Side-chain replacements in a minibinder against a DUF5678 domain-containing protein

The target was a DUF5678 domain-containing protein from Chloroflexota, and the sequence used may represent one domain of it. Its binding site spanned a helical face and neighbouring strands and loops. All structures and changes in binding described here were computed, and none was checked by experiment.

Target sequence: MMTQTQVSLDAKLIESLRQVAAEQGKTLDQVFDDLAQQYIRQARREKIHREQEAYLAMHAELKDKYLGQHVAIHEGKLVDVDPDAGVLLQRVRQRFGRAPVMICEVREQPIPEFVIRSPRLEMPQ

Starting binder, 70 residues: MKTKEFKIEDNIYAIVDEKGNLIEIDVYDEKEPIIDVESILKVVKKFRDEYGVDLKGVLLNINNTFFRFK

A model of the two together, with the target as the first chain:
Amino acid sequence: MMTQTQVSLDAKLIESLRQVAAEQGKTLDQVFDDLAQQYIRQARREKIHREQEAYLAMHAELKDKYLGQHVAIHEGKLVDVDPDAGVLLQRVRQRFGRAPVMICEVREQPIPEFVIRSPRLEMPQ
Amino acid sequence: MKTKEFKIEDNIYAIVDEKGNLIEIDVYDEKEPIIDVESILKVVKKFRDEYGVDLKGVLLNINNTFFRFK
């Protein structure tokens, strides 16, 4: 079902935005869609960076228990583990919907590194 | 740190710091928890060959999983 919703915004702000949008060949709807998507992406990126920080802080413990398995980090905590990344992702999506959750394989190195040597890419150890 | 994002493709965003340096590449693929070599090589080719950007030290975020180029 397609739904529309309304917000109340300052008329002077909207007029200024409409003028800028017109100068760029965009409708007001396009500008709001672009801004909303950018805002959501930025918020999700910031969340995943916080999950990464939590993972790094836990890495030594997770390595001792789950080396070679996949872990899901959400709201700064380990929330699930599975040897299979696809199985883990499916459960995470069922539990947390579209919320960004960090899923990664627990490796010796906390952040796997790619080495680029032309013309080949060397995979993480 | 304040960053800016630039859309490279529908599913690829470049994240740039305040000085204009590329610090992170975000790649989104709704189908996959699994990261494959071909997908990573396409990103490398795009940034190095088309844009002339040095990837050393850049973070790669693929489907909320972090890697680093060395």
């Amino acid at each position: 079902m397609m739904t529309q919703t309304q917000v109340s915004l300052d008329a002077k702000l909207i007029e200024s935005l409409r003028q800028v949008a017109a100068e760029q060949g965009k409708t007001l709807d396009q500008v709001f869609d672009d801004l909303a998507q950018q805002y959501i992406r930025q918020a999700r990126r910031e969340k995943i960076h916080r999950e990464q920080e939590a993972y790094l802080a836990m890495h030594a413990e997770l390595k001792d228990k789950y080396l070679g398995q996949h872990v899901a980090i959400h709201e700064g905590k380990l929330v699930d583990v599975d040897p299979d990344a696809g199985v883990l992702l499916q459960r995470v999506r069922q539990r947390f919907g579209r919320a960004p959750v960090m899923i990664c394989e627990v490796r010796e190195q906390p952040i796997p590194e790619f080495v680029i040597r032309s013309p080949r890419l060397e995979m993480p150890q | 740190m304040k960053t800016k994002e630039f859309k490279i493709e529908d599913n690829i965003y470049a994240i740039v710091d305040e000085k204009g340096n590329l610090i992170e590449i975000d790649v989104y693929d709704e189908k996959e928890p699994i990261i494959d070599v071909e997908s990573i090589l396409k990103v490398v080719k795009k940034f190095r060959d088309e844009y002339g950007v040095d990837l050393k030290g850049v973070l790669l975020n693929i489907n909320n999983t972090f890697f680093r180029f060395k």

In the starting model, the binder's first three strands faced Arg41, Arg45 and His49 on a target helix. Its fifth strand ran alongside target residues Pro112 to Val115, and its helix lay against target Phe114, Ile116 and Leu121. Each step applied one or more replacements to the baseline, the best binder up to that point.

1. Phe67Tyr, in the binder's fifth strand, was predicted to have a roughly neutral influence on binding. Both rings rested against target Pro112, Phe114 and Pro124, and binder Arg68 picked up a contact with target Ile111. The added hydroxyl was apparently tolerated but found no hydrogen-bond partner on the target. The baseline was unchanged.

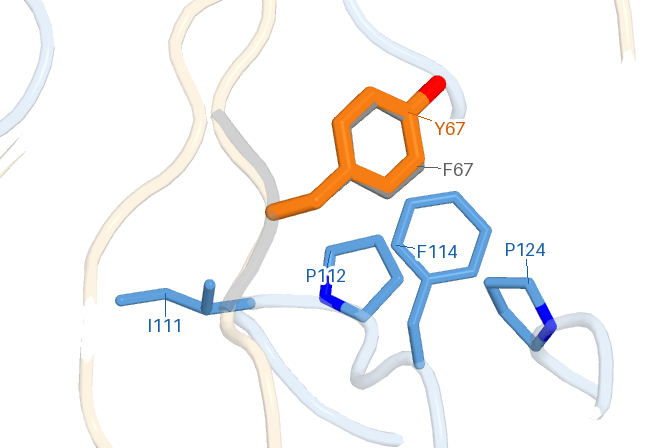
Phe67Tyr with target Ile111, Pro112, Phe114 and Pro124; in the close-ups, old side chains are gray, new ones orange and target residues blue. Throughout, dashed lines are the polar contacts of just the one model drawn; the text follows the consensus of the predictions, so the two can differ.

2. With Glu5Asp, Tyr13Gln and Asn64Leu, the predicted grip on the target loosened greatly. In the baseline, binder Glu5 formed salt bridges with target Arg41 and Arg45, Tyr13 lay against that Arg41 and hydrogen-bonded to it, and the loop residue Asn64 touched target Ile48. The variant could not be placed reliably. Shortening the acid and removing the ring may both have weakened the hold on the arginines, but the effects were not separable.

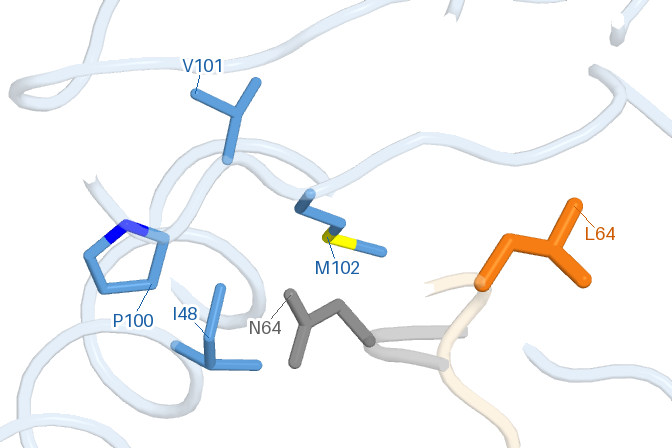
Asn64Leu, overlaid on the earlier design's pose, with target Ile48, Pro100, Val101 and Met102.

3. Glu5Asn, Asn64Met and Arg68Asn together gave much weaker predicted binding than the baseline. No dependable complex emerged. The replacements removed the charge facing target Arg41 and Arg45, altered the contact with target Ile48, and changed a fifth-strand residue whose backbone paired with target Pro112 and Phe114. Asparagine favors strands less than arginine does, so either the pairing or the lost salt bridges could have mattered.

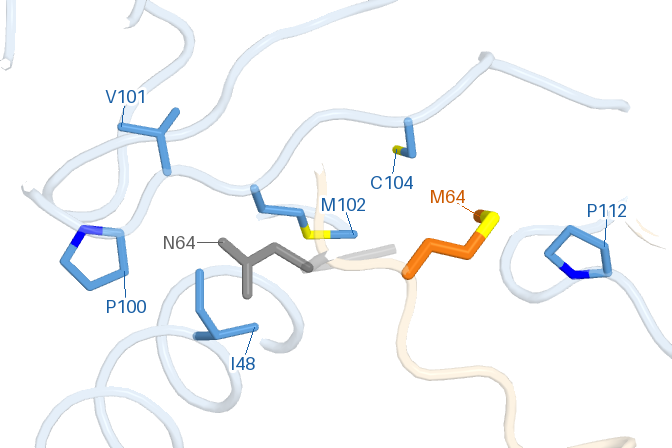
Asn64Met, overlaid on the earlier design's pose, with target Ile48, Pro100, Val101, Met102, Cys104 and Pro112.

4. In the mutant carrying Glu38Lys, Asn64Gly and Thr65Ile, predicted binding was diminished. Binder position 38, in the helix, made no lasting target contact in either form, and Gly64 only grazed target Ile48 and Met102. Thr65 had hydrogen-bonded to the backbone of target Ile103 and touched Cys104, whereas isoleucine, lacking the hydroxyl, merely brushed Ile103. Binder Glu30 also lost its backbone hydrogen bond to target Arg93. The missing hydroxyl was a plausible contributor, though it was not isolated.

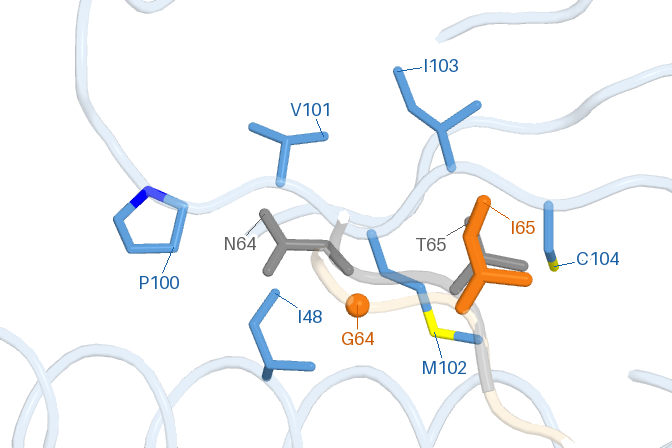
Asn64Gly and Thr65Ile with target Ile48 and Pro100 through Cys104.

5. The Phe69Glu variant was compared with the baseline, and its predicted binding was judged far worse. The fifth-strand phenylalanine had nestled against target Phe114 and Ile116, and with glutamate the binder had no credible placement. A carboxylate is costly to bury among nonpolar side chains, which probably explained the loss.

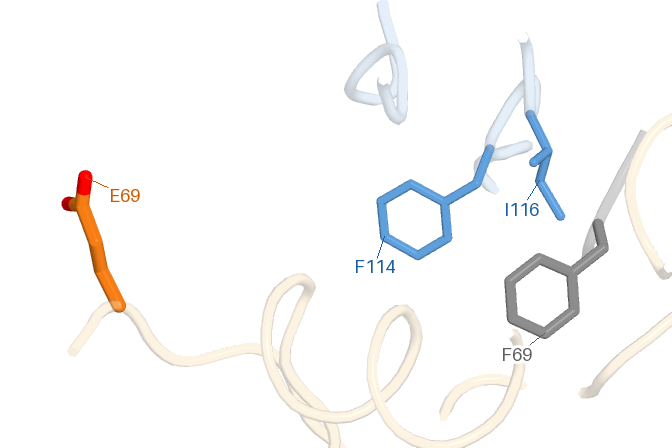
Phe69Glu, overlaid on the earlier design's pose, with target Phe114 and Ile116.

6. Leu60Phe, in the binder's fourth strand, was predicted to disfavor binding. Leucine had touched target Phe114, but the larger ring did not. Binder Arg68 gained target Ile111, while binder Glu30, Ile40 and Leu55 lost their respective contacts with target Arg93, Leu121 and Ile116. These scattered changes suggested that the added bulk disturbed the binder's own packing.

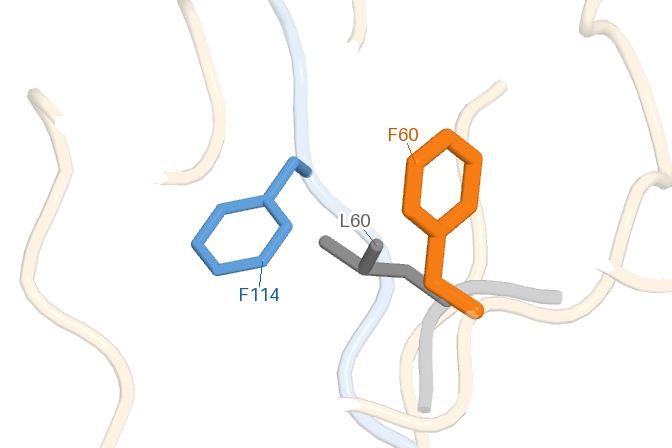
Leu60Phe with target Phe114.

7. The modelled grip of the Asp26Glu, Tyr28Met and Phe66Tyr variant loosened. Glu26, in the third strand, kept the salt bridge to target Arg45, while the loop residue at 28 lost its faint contact with that arginine. Tyr66, in the fifth strand, still lay against target Ile48, His49 and Gln52 and added a hydrogen bond to His49. The contacts did not explain the decline, and the extra bond did not ensure a better design.

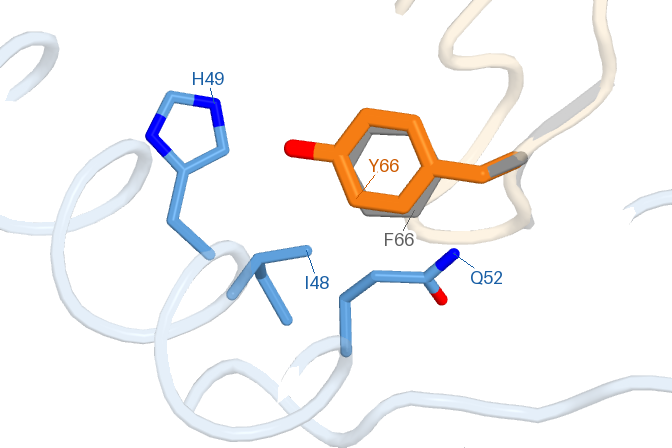
Phe66Tyr with target Ile48, His49 and Gln52.

8. Against the baseline, the combination of Tyr13Trp, Glu24Asn and Asn64Tyr was computed to bind far more weakly. Its position on the target was uncertain. Binder Tyr13 and Glu24 had hydrogen-bonded to target Arg41 and His49, respectively, and Asn64 had met target Ile48. Larger rings and the loss of an acid could each have upset the fit along this target helix.

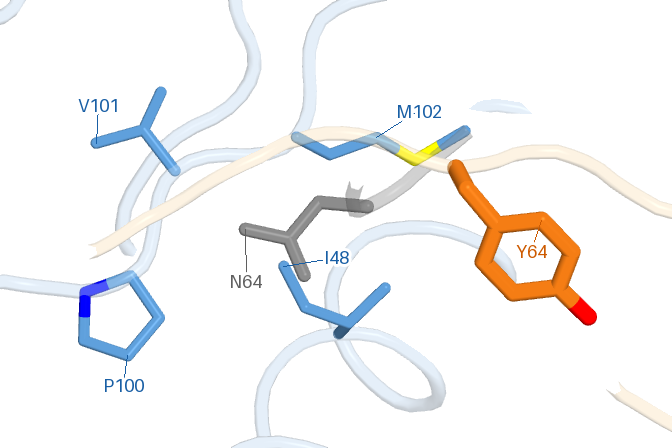
Asn64Tyr with target Ile48, Pro100, Val101 and Met102.

9. The Ile40Gly, Asn64Gln and Phe69Ile mutant showed diminished binding in the prediction. Gln64 kept target Ile48 and reached the backbone of Val101 with a hydrogen bond, and Ile69 retained target Phe114 and Ile116. Gly40, in the binder's helix, gave up isoleucine's contacts with target Phe114 and Leu121. Binder Val37 gained target Phe114, but binder Leu55, Leu60 and Phe67 lost target Ile116, Phe114 and Pro124, respectively. Glycine leaves a cavity and destabilizes helices, making it a likely but unproven cause.

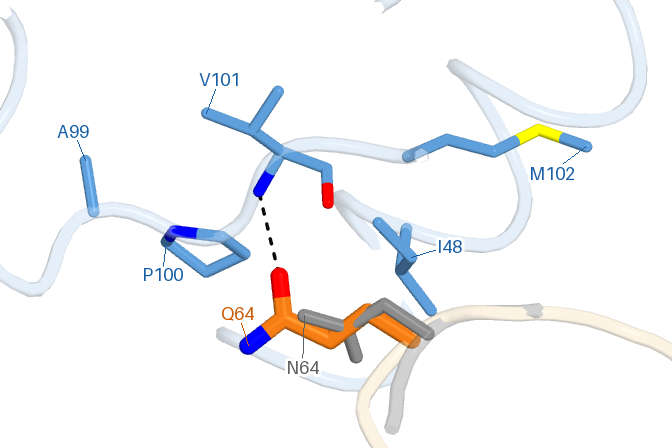
Asn64Gln with target Ile48 and Ala99 through Met102.

10. When Leu41Phe was assessed, its expected binding was judged about equivalent to the baseline's. This binder helix residue had leaned on target Leu121, while phenylalanine made no persistent target contact. The original contact therefore seemed dispensable. The replacement was not kept.

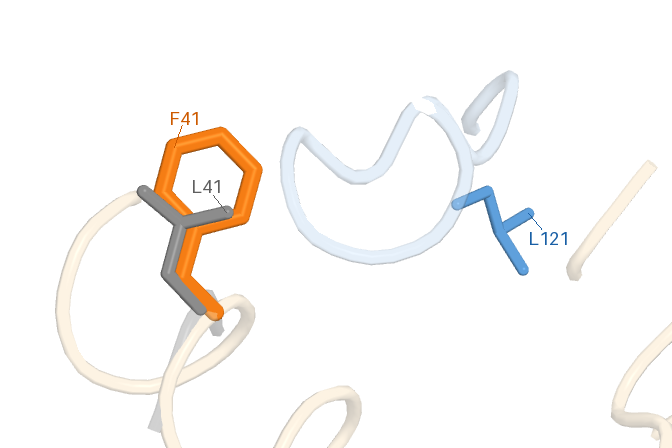
Leu41Phe with target Leu121.

11. Leu60Ala was predicted to favor binding. Alanine no longer reached target Phe114, and binder Val37, Leu55 and Phe67 lost their contacts with target Met123, Ile116 and Pro124, respectively, so the contacts did not account for the gain. Taken with step 6, the result suggested that a small side chain here let the binder settle more comfortably. This variant became the baseline.

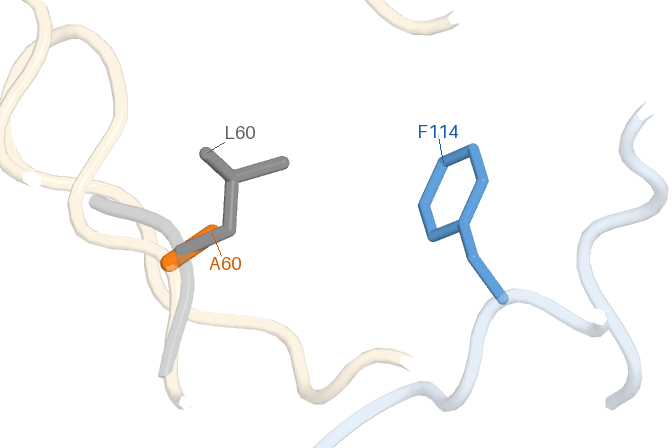
Leu60Ala with target Phe114.

12. With Glu24Ile, Pro33Glu and Asp54Asn, the computed grip loosened sharply. Binder position 24 lost its hydrogen bond to target His49, and loop positions 33 and 54 lost a contact with target Leu89 and a marginal one with Ile116. The binder shifted, separating its Thr65 from target Cys104 and its Phe66 from target His49. Isoleucine cannot replace a carboxylate's hydrogen bond, although removing the rigid proline may also have contributed.

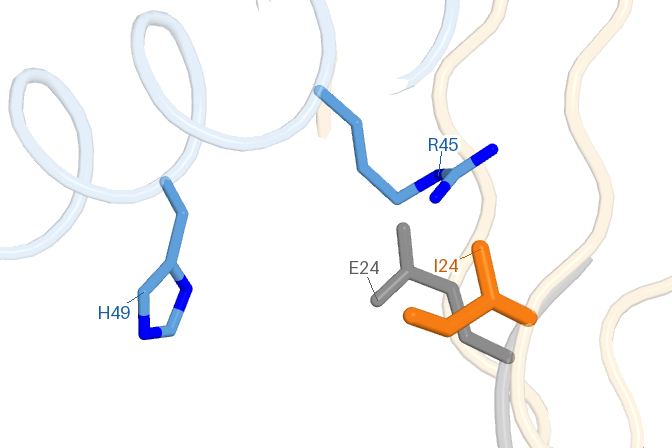
Glu24Ile with target Arg45 and His49.

13. Glu30Asp was about equivalent to the baseline in predicted binding. Both versions of this binder loop residue made a backbone hydrogen bond to target Arg93, an interaction that presumably depended little on side-chain length. Glutamate was retained.

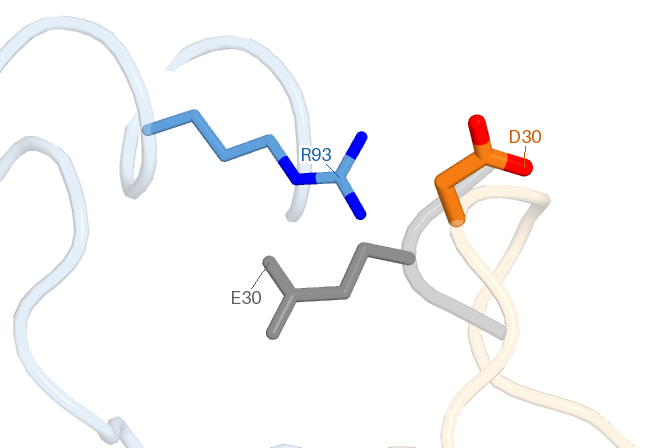
Glu30Asp with target Arg93.

14. For the Thr65Phe mutant, modelled binding was greatly diminished. The hydrogen bond to the backbone of target Ile103 and the contact with Cys104 disappeared, and the binder adopted a different pose in which Phe65 had no stable target contact. Together with step 4, this suggested that the position needed a compact side chain able to donate a hydrogen bond.

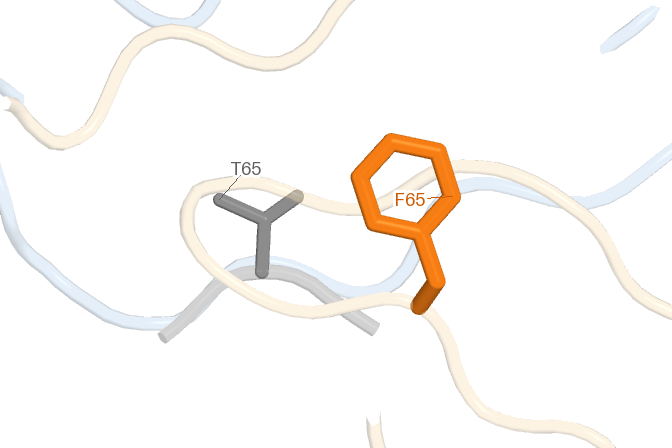
Thr65Phe, with the old binder overlaid on the new pose and no target residue near enough to be drawn.

15. The Phe66His variant was judged a worse binder than the baseline in the prediction. Histidine stayed against target Ile48 and Gln52 but lost target His49. The more polar ring probably suited this patch of the target helix less well than a hydrocarbon side chain.

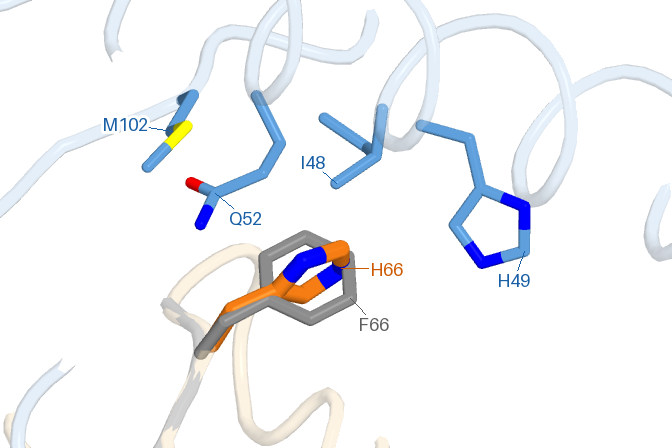
Phe66His with target Ile48, His49, Gln52 and Met102.

16. Glu5Ser, in the binder's first strand, was predicted to disfavor binding strongly. Serine could not reproduce the salt bridges to target Arg41 and Arg45, and no reliable binding arrangement was found. This single replacement showed that losing Glu5 was enough for a large predicted decline. With steps 2 and 3, it suggested that charge, and possibly reach, mattered here.

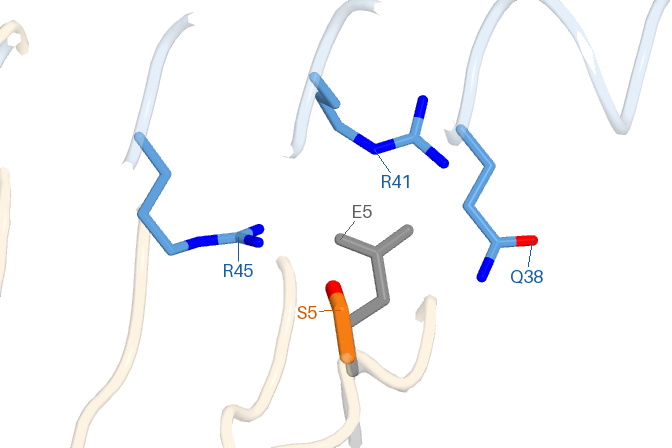
Glu5Ser, overlaid on the earlier design's pose, with target Gln38, Arg41 and Arg45.

17. The predicted grip of the Asn21Lys, Leu59Trp and Phe66Leu variant tightened. Binder loop position 21 stayed clear of the target. In the fourth strand, Leu59 had only skimmed target His49, whereas tryptophan lay against target Ile111. Leu66 preserved the contacts with target Ile48, His49 and Gln52. Binder Glu5 also gained target Gln38, and binder Asp26 added a salt bridge to target Arg44 and packing against Arg45. New nonpolar burial and closer seating on the helix may have helped, but no single replacement could be credited. All three entered the baseline.

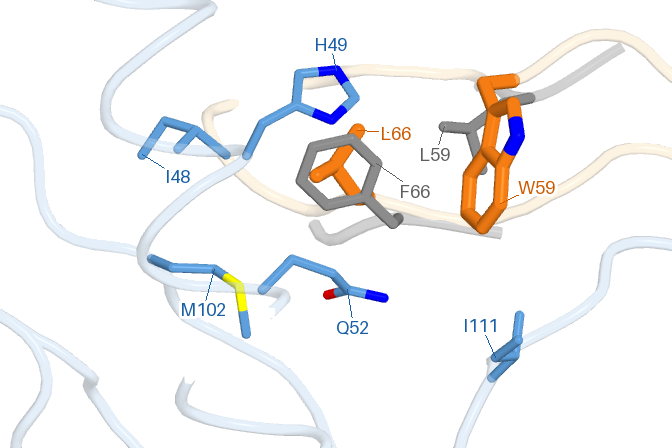
Phe66Leu and Leu59Trp with target Ile48, His49, Gln52, Met102 and Ile111.

18. Glu24Arg gave far weaker predicted binding than the baseline. The third-strand glutamate had rested against target His49 and hydrogen-bonded to it, and the variant had no well-defined position on the target. Reversing the charge beside an arginine-rich helix probably introduced repulsion. The variants in steps 8 and 12 had also lacked this acid.

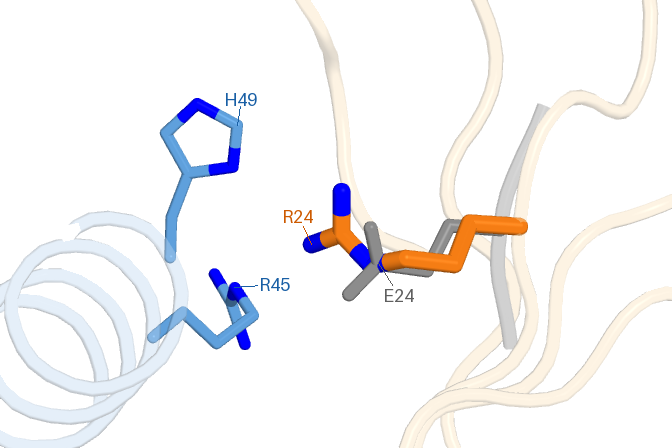
Glu24Arg with target Arg45 and His49.

19. In the Asp54Lys, Asn63Thr and Arg68His mutant, expected binding was severely diminished. Binder loop position 54 lost its slight contact with target Ile116, and position 63 made no steady contact before or after. His68 lost the backbone pairing with target Pro112 and Phe114 and only brushed target Gln52. As the binder shifted, its Tyr28 met target Arg41, but its Glu5, Glu24 and Asp26 lost interactions with target Gln38, His49 and Arg44, respectively. The broken strand pairing probably mattered, although which replacement caused it remained unresolved.

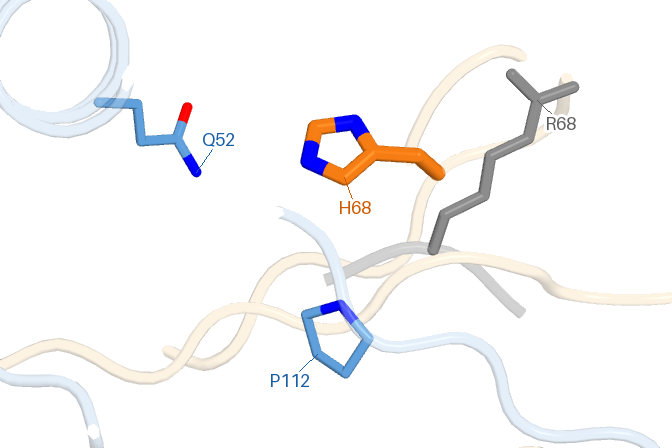
Arg68His with target Gln52 and Pro112.

The best design was that of step 17, carrying Asn21Lys, Leu59Trp, Leu60Ala and Phe66Leu. It was predicted to bind far better than the starting binder, and its interface was modelled with confidence.

Final binder: MKTKEFKIEDNIYAIVDEKGKLIEIDVYDEKEPIIDVESILKVVKKFRDEYGVDLKGVWANINNTLFRFK

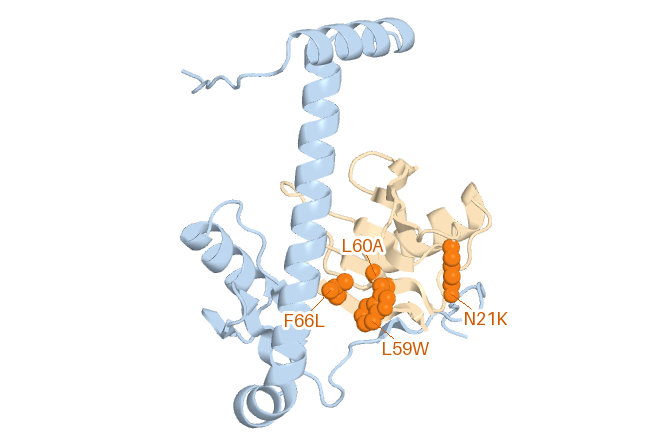
The final complex, with the target in pale blue, the binder in pale orange and side chains differing from the start as orange spheres.

Against the target's basic helix, the predictions favored acidic binder residues: Glu5 at target Arg41 and Arg45, and Glu24 at target His49. Binder Asp26 and Tyr13 supported this surface in the final model, though neither was tested alone. On the other side of the site, the favored designs paired the backbone of binder Arg68 and Lys70 with target Pro112, Phe114 and Ile116, and kept binder Thr65 hydrogen-bonded to the backbone of target Ile103.

The predictions also favored nonpolar binder side chains at 69, against target Phe114 and Ile116, and at 66, against target Ile48, His49 and Gln52, with a small residue at 60. Binder Trp59 against target Ile111 belonged to the best combination, and binder positions 30, 41 and 67 tolerated the conservative replacements tried. The changes to avoid, on these predictions, were loss of the acid at binder position 5 or 24, bulk at 60 or 65, a polar ring at 66, charge at 69, and disruption of the strand pairing.